Side-chain changes in a minibinder against a DUF7352 protein

The target was a DUF7352 domain-containing protein from Gammaproteobacteria, possibly a single domain of it: MRTIHKFRLEVNAEPQTLELPENSRLLHLEYVIPKRALTLWFEVTADMTAPLFPHKYRIFSTGDGIPDQAEYMGCAVDQYLPKSYHVYEIKD

The starting design was a helical minibinder of 90 residues: NALGNLSSDEAKQAHRELVQYYLKKVKESKDAREKAYGLLGYANAAPKDALPVIIEKFNSDSKVRKEIMAVLERYKQQFPDFYDEMKARQ

Predicted starting complex, target first:
Amino acid sequence: MRTIHKFRLEVNAEPQTLELPENSRLLHLEYVIPKRALTLWFEVTADMTAPLFPHKYRIFSTGDGIPDQAEYMGCAVDQYLPKSYHVYEIKD
Amino acid sequence: NALGNLSSDEAKQAHRELVQYYLKKVKESKDAREKAYGLLGYANAAPKDALPVIIEKFNSDSKVRKEIMAVLERYKQQFPDFYDEMKARQ
Repeated sequence: MRTIHKFRLEVNAEPQTLELPENSRLLHLEYVIPKRALTLWFEVTADMTAPLFPHKYRIFSTGDGIPDQAEYMGCAVDQYLPKSYHVYEIKD
Repeated sequence: NALGNLSSDEAKQAHRELVQYYLKKVKESKDAREKAYGLLGYANAAPKDALPVIIEKFNSDSKVRKEIMAVLERYKQQFPDFYDEMKARQ
């Protein structure tokens, strides 16, 4: 049985870690204006006792340098400013 | 359309099964932590129905109360507003 959990990344340049169960899948991401944050929806196991594993993400914008091994996850656009936020998973 | 109708009926059934999955843990488990996981899952699946149940357990059972906070600490990324609310009630 699977469900959807909502996660948040602050809009900044720092690596941010989300704790996810195995076999989680990013479904959608959106920029949330009142919070100035990205909301991420992951499909996850409904078993909340399952082990959680760290996943490191960074947010990049136009002109930023991106590490070669980063995996693209998706994009969210600020509806009030001409700015987009691109989320990558950083794999070490 | 037929795919839309099938998806709606299947989604309603899957939601009921998810709610019952969590409620079974709340009602039948002898373990306060498993009850707390069930309560949090229930809150995510059916927040309006779950809220009075969670508050009642939080106020009436000190072991479940402690485990609710432990589970919310583990899951505070997913439920930051609920974590903050329950932390304020301690």

The site combined target strands, bearing Thr3 to Arg8 and Gln16 to Glu19, with Met1 and a loop running through Ala46, Met48 and Leu52. Binder helices 1 and 2 met the start of the chain and the loop, while helix 4 reached from the loop across the strands. All structures and effects given here were computed, and remain predictions untested by experiment. Each trial introduced mutations into the best binder so far, called the template.

Trial 1 combined p.Glu17Gln, p.Tyr37Phe, p.Gln78Asn and p.Asp81Ile, and scored far below the template. Binder Tyr37 had rested on target Met48 and Thr49, and binder Gln78 on target His5 and Phe7. Removing the hydroxyl of one and shortening the other may have disturbed the fit, but no reliable complex emerged to show this.

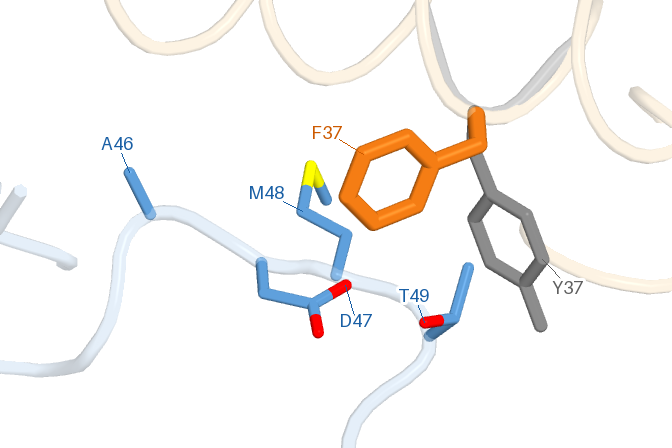
Binder p.Tyr37Phe, laid onto the template's pose, near target Ala46 to Thr49, with the old side chain gray, the new one orange and target residues blue. These views use one predicted model apiece and draw its polar contacts as dashes; some don't hold up in repeat predictions, and the text doesn't count them.

In trial 2, p.Tyr21His, p.Asn44Ile and p.Arg74Val were strongly disfavored by the calculation. Binder Tyr21 had covered target Met1 and Ala46, while binder Asn44 and Arg74 had hydrogen-bonded to the target backbone at Ile4 and Ala50. Isoleucine and valine side chains cannot make such bonds, a possible reason that the binder's placement became uncertain.

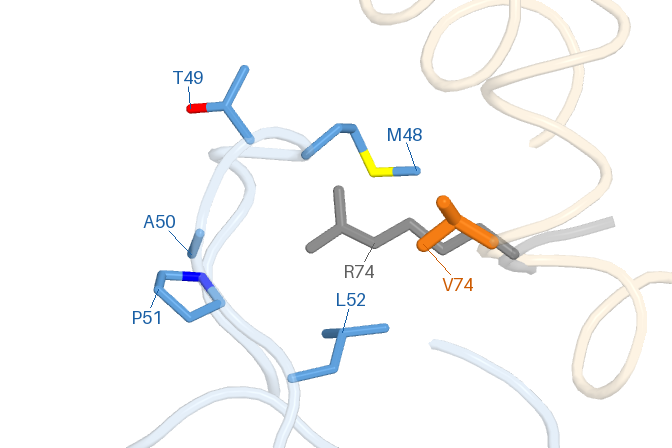
Binder p.Arg74Val beside target Met48 to Leu52.

Trial 3 made p.Tyr37Leu alone, and the predicted effect was strongly negative. Leucine kept a hydrophobic group at the position facing target Met48 and Thr49, yet the model could no longer place the binder with confidence. The contacts did not explain why.

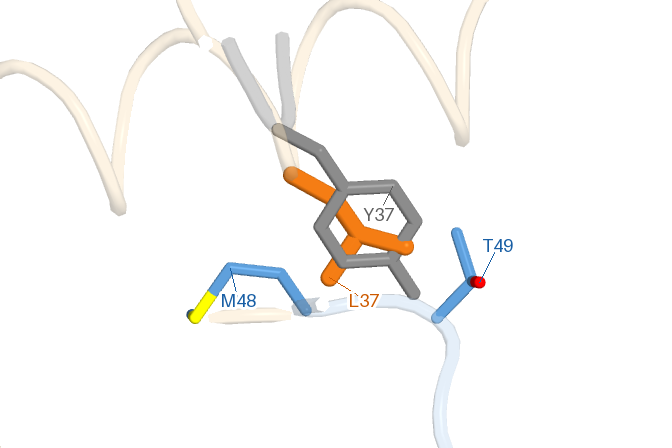
Binder p.Tyr37Leu with target Met48 and Thr49.

Trial 4, with p.Tyr37Phe, p.Leu40Tyr and p.Tyr75Arg, ranked much lower than the template. All three original side chains had surrounded target Met48, and binder Tyr75 had also bonded to its backbone and touched target His5 and Leu52. Remodelling this enclosure left no dependable pose, though no single mutation could be blamed.

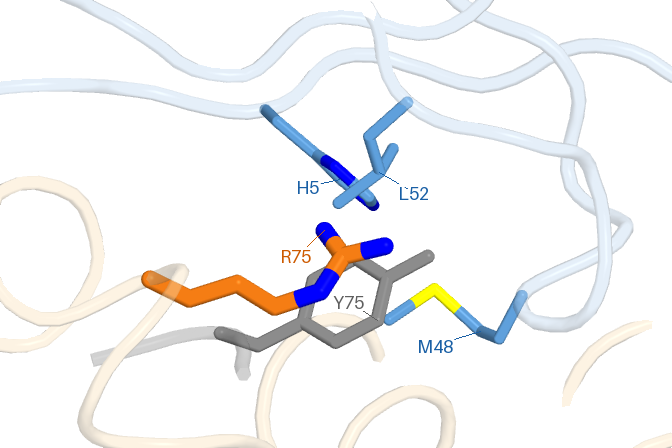
Binder p.Tyr75Arg among target His5, Met48 and Leu52.

The mutations of trial 5, p.Tyr21Arg, p.Arg74Glu, p.Tyr75His and p.Gln77Ser, were predicted to diminish binding sharply. Binder Gln77 had lain against target Phe7 and Leu18 and bonded to the backbone of Thr17 and Glu19, a long reach for serine. Two interface rings and a charge changed as well, and the docking was unresolved.

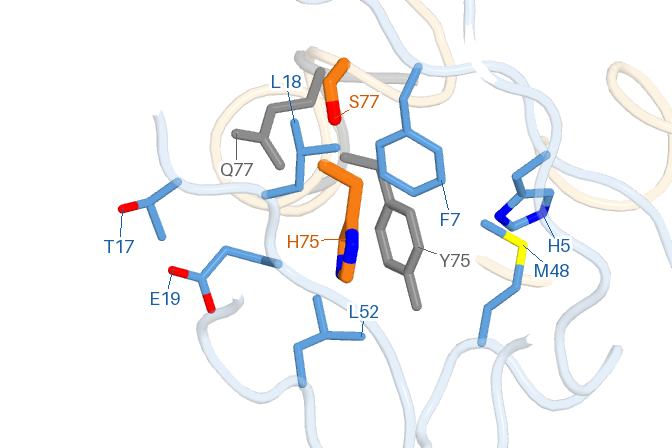
Binder p.Gln77Ser and p.Tyr75His, laid onto the template's pose, near target His5, Phe7, Leu18 and Met48.

Trial 6 introduced only p.Gln77Lys and scored far below the template. A glutamine amide both donates and accepts hydrogen bonds, whereas the lysine amine only donates. In this template, lysine perhaps could not replace the bonds to the target strand, but no trustworthy pose was available to check.

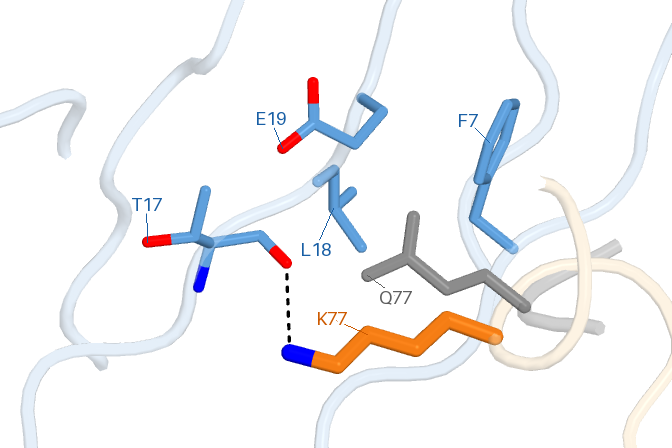
Binder p.Gln77Lys beside target Phe7 and Thr17 to Glu19.

For trial 7, which joined p.Glu17Gln, p.Leu18Ala and p.Tyr22Met, the predicted effect was strongly negative. Binder Leu18 had leaned on target Met1 and Thr3, and binder Tyr22 had hydrogen-bonded to the backbone of target Ala46. Alanine offers less surface and methionine lacks a hydroxyl, which may explain why no clear binding mode remained.

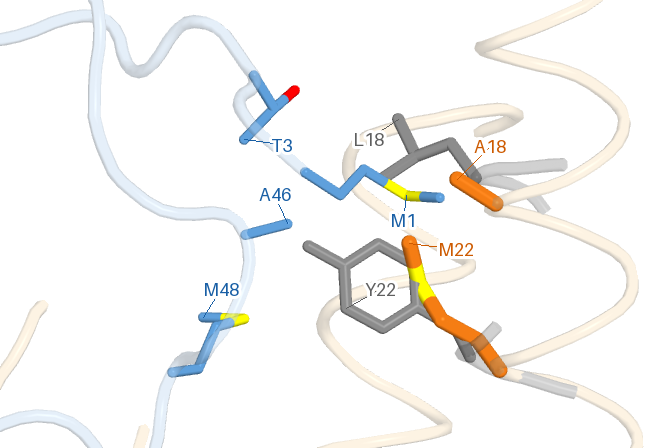
Binder p.Tyr22Met and p.Leu18Ala, laid onto the template's pose, with target Met1, Thr3, Ala46 and Met48.

Trial 8, p.Asp49Glu, ranked about level with the template and was not kept. Neither acid at this helix 3 position made steady contact with the target. Elsewhere, binder Leu18 left target Thr3 and binder Asn44 lost its bond to target Ile4, apparently at little cost.

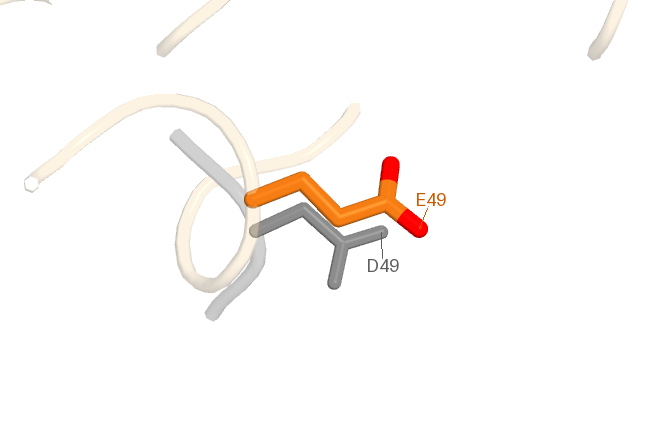
Binder p.Asp49Glu, with no target residue close enough to be drawn.

In trial 9, p.Arg33Lys, p.Val64Gly, p.Arg74Lys and p.Tyr83Leu were heavily disfavored, and the complex was poorly defined. Of these binder residues, only Arg74 had steadily touched the target, at Ala50 and Leu52. Lysine preserves its charge but not its broad hydrogen-bonding group. Glycine at position 64 may also have destabilized helix 4.

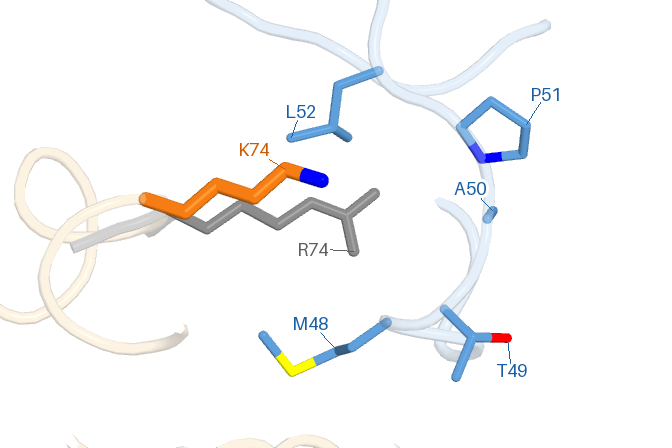
Binder p.Arg74Lys along target Met48 to Leu52.

Trial 10 brought together p.Leu18Tyr, p.Tyr37Leu and p.Gly41Phe, and ranked far lower, without a credible pose. The new rings could have crowded target Met1 and Met48, the latter just grazed by binder Gly41. However, Leu37 alone had already produced a similar drop.

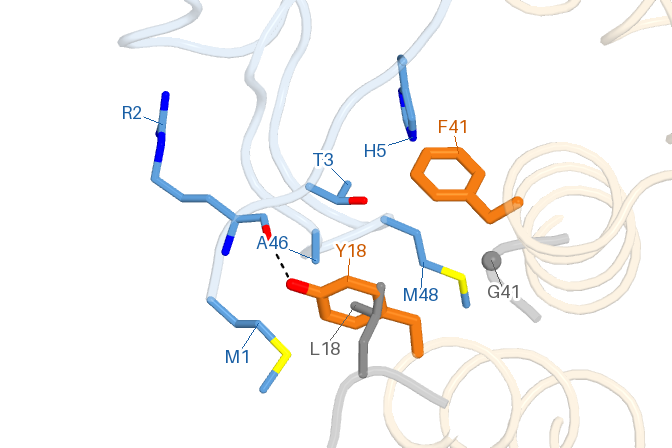
Binder p.Leu18Tyr and p.Gly41Phe near target Met1, Thr3, His5, Ala46 and Met48.

Trial 11 carried p.Glu17Met, p.Tyr21His and p.Tyr37Ser, and was predicted to diminish binding greatly. Smaller side chains replaced the binder tyrosines over target Met1 and Ala46 and over Met48 and Thr49. With no settled arrangement of the chains, the individual effects could not be separated.

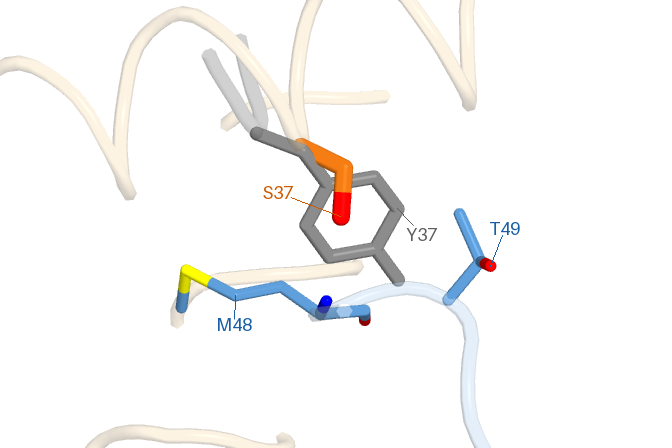
Binder p.Tyr37Ser facing target Met48 and Thr49.

Trial 12 made p.Tyr37Ser by itself, scored above the template and replaced it. Serine kept contact with target Met48 but not Thr49. Binder Phe79 gained contact with target His5, while binder Asn44 and Tyr75 lost their bonds to the target backbone. Removing the ring may have let the binder settle differently, though the contacts did not clearly account for the gain. The drop in trial 11 evidently involved the helix 1 mutations.

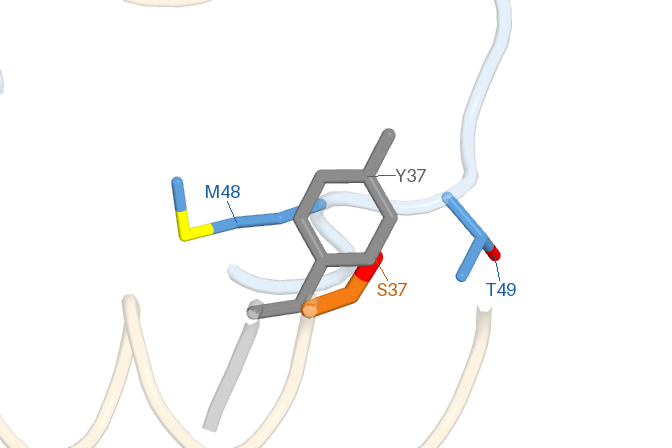
Binder p.Tyr37Ser next to target Met48 and Thr49.

Trial 13 applied p.Glu17Asn, p.Leu18Met and p.Ser37Val, and scored far below the new template. The mutations altered the binder surface facing target Met1 and Met48, and the pose became unreliable. Asparagine and valine are both relatively poor helix formers, which might have contributed.

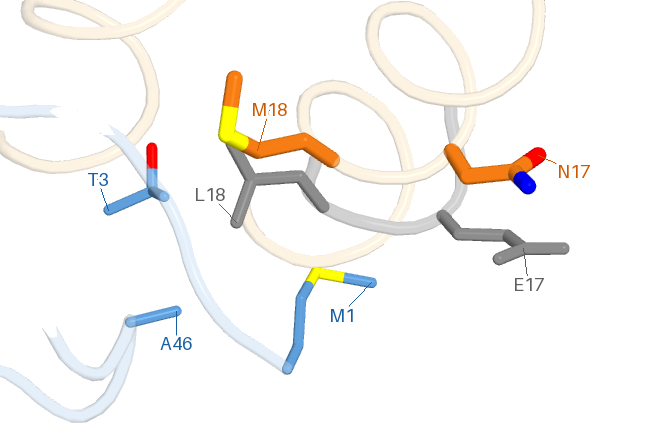
Binder p.Leu18Met and p.Glu17Asn near target Met1, Thr3 and Ala46.

In trial 14, p.Ser37Leu, p.Tyr75Arg and p.Gln77Lys were favored by the calculation and entered the template. Binder Leu37 reached target Thr49 as well as Met48. Binder Arg75 gave up the tyrosine's contact with target His5, but lay along Met48 and Leu52 and bonded to the Met48 backbone, as suits a long chain with a polar tip. Binder Lys77 stayed on target Leu18, exchanging the glutamine's bonds for one to Gln16 and a backbone-to-backbone bond with Arg8.

Around them, binder Arg74 traded its bonds to the target backbone at Met48 and Ala50 for one at Leu52 and a salt bridge with Glu19. Binder Asn44 regained target Ile4, and binder Leu18 left Thr3. Leu37 and Lys77 had each been disfavored alone, so their value appeared to depend on their neighbors, perhaps through a joint adjustment of helix 4.

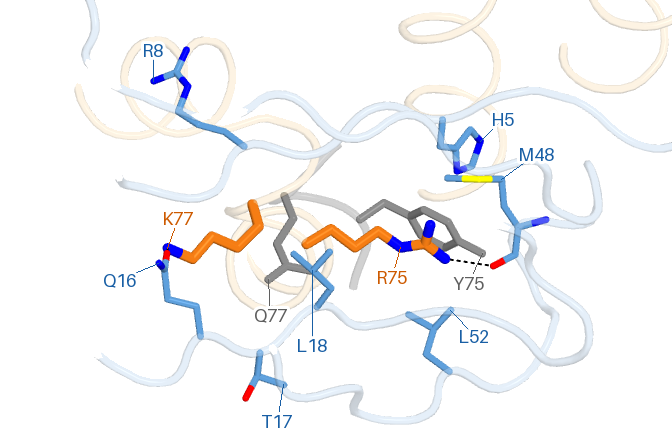
Binder p.Gln77Lys and p.Tyr75Arg with target His5, Arg8, Gln16, Leu18, Met48 and Leu52.

Trial 15 comprised p.Tyr22Trp, p.Glu34Trp, p.Leu40Gly and p.Arg74Leu, and its predicted effect was strongly negative. Tryptophan removed the binder hydroxyl by the backbone of target Ala46, leucine could not pair with target Glu19, and glycine may have loosened helix 2. Any of these could have left the docking uncertain.

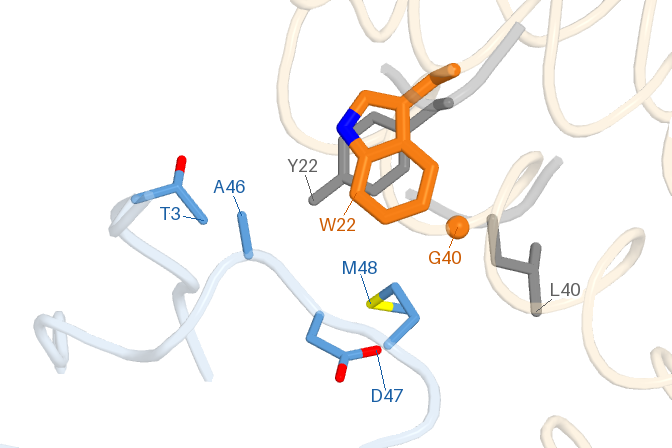
Binder p.Tyr22Trp and p.Leu40Gly, laid onto the template's pose, near target Thr3 and Ala46 to Met48.

Trial 16, with p.Tyr22Ile, p.Arg74Leu and p.Asp81Lys, ranked far lower. The binder took a different pose, with its Ile22 on target His28, its Leu74 on target Tyr72 and its Lys81 making no steady contact. The template's salt bridges, from binder Arg74 to target Glu19 and binder Asp81 to target Arg8, were gone, as was the bond to target Ala46. These polar pairings had probably helped to specify the site.

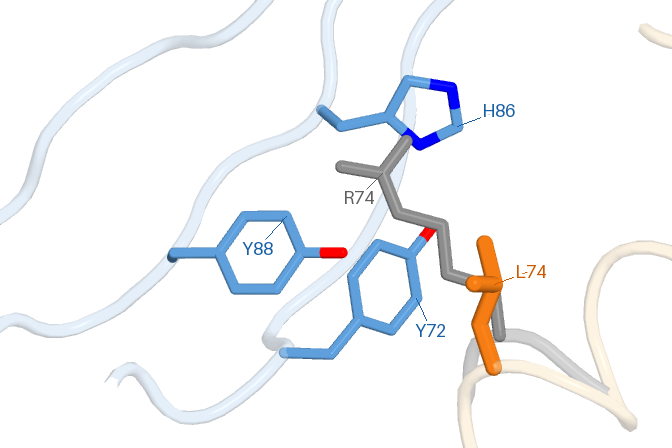
Binder p.Arg74Leu, with the old binder laid onto the new pose, near target Tyr72, His86 and Tyr88.

Trial 17 combined p.Glu34Leu, p.Leu51Lys, p.Lys57Ala and p.Ala88Lys, was predicted to boost binding, and was adopted. Binder Leu34 only brushed target Thr49, as the glutamate had, and the other positions had no steady target contact before or after. Binder Asn44 gained contact with target His5, but this hardly explained the improvement, which may have arisen within the binder's fold.

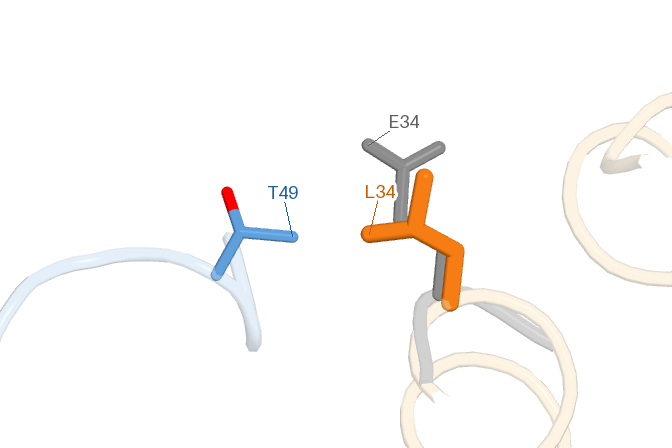
Binder p.Glu34Leu beside target Thr49.

This was the best design, ranking far above the start with a confidently predicted interface. It carried p.Glu34Leu, p.Tyr37Leu, p.Leu51Lys, p.Lys57Ala, p.Tyr75Arg, p.Gln77Lys and p.Ala88Lys: NALGNLSSDEAKQAHRELVQYYLKKVKESKDARLKALGLLGYANAAPKDAKPVIIEAFNSDSKVRKEIMAVLERRKKQFPDFYDEMKKRQ

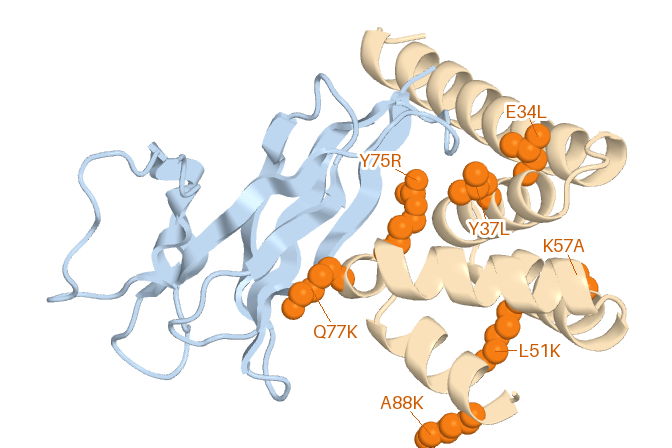
The final complex, with the target pale blue, the binder pale orange and side chains differing from the start as orange spheres.

The predictions favored a binder that enclosed target Met48 and hydrogen-bonded to the exposed backbone nearby. Binder Tyr22 and Arg75 did both, Leu37 added nonpolar cover, and Leu18 and Tyr21 rested on target Met1 and Ala46. Along the target strands, the favored side chains were polar: binder Asn44 and Gln78 at Ile4, His5 and Phe7, and binder Lys77 at Gln16 and Leu18. Complementary charges completed the interface, with binder Arg74 at target Glu19 and binder Asp81 at target Arg8 and Lys35.

The calculation disfavored every variant that replaced binder Leu18, Tyr21, Tyr22 or Arg74, and those that put glycine into a helix or added aromatic bulk beside Met48, although these changes always came with others. Binder positions 37, 75 and 77 were best treated as a set, since leucine, arginine and lysine were favored there together, while the leucine and lysine were disfavored singly.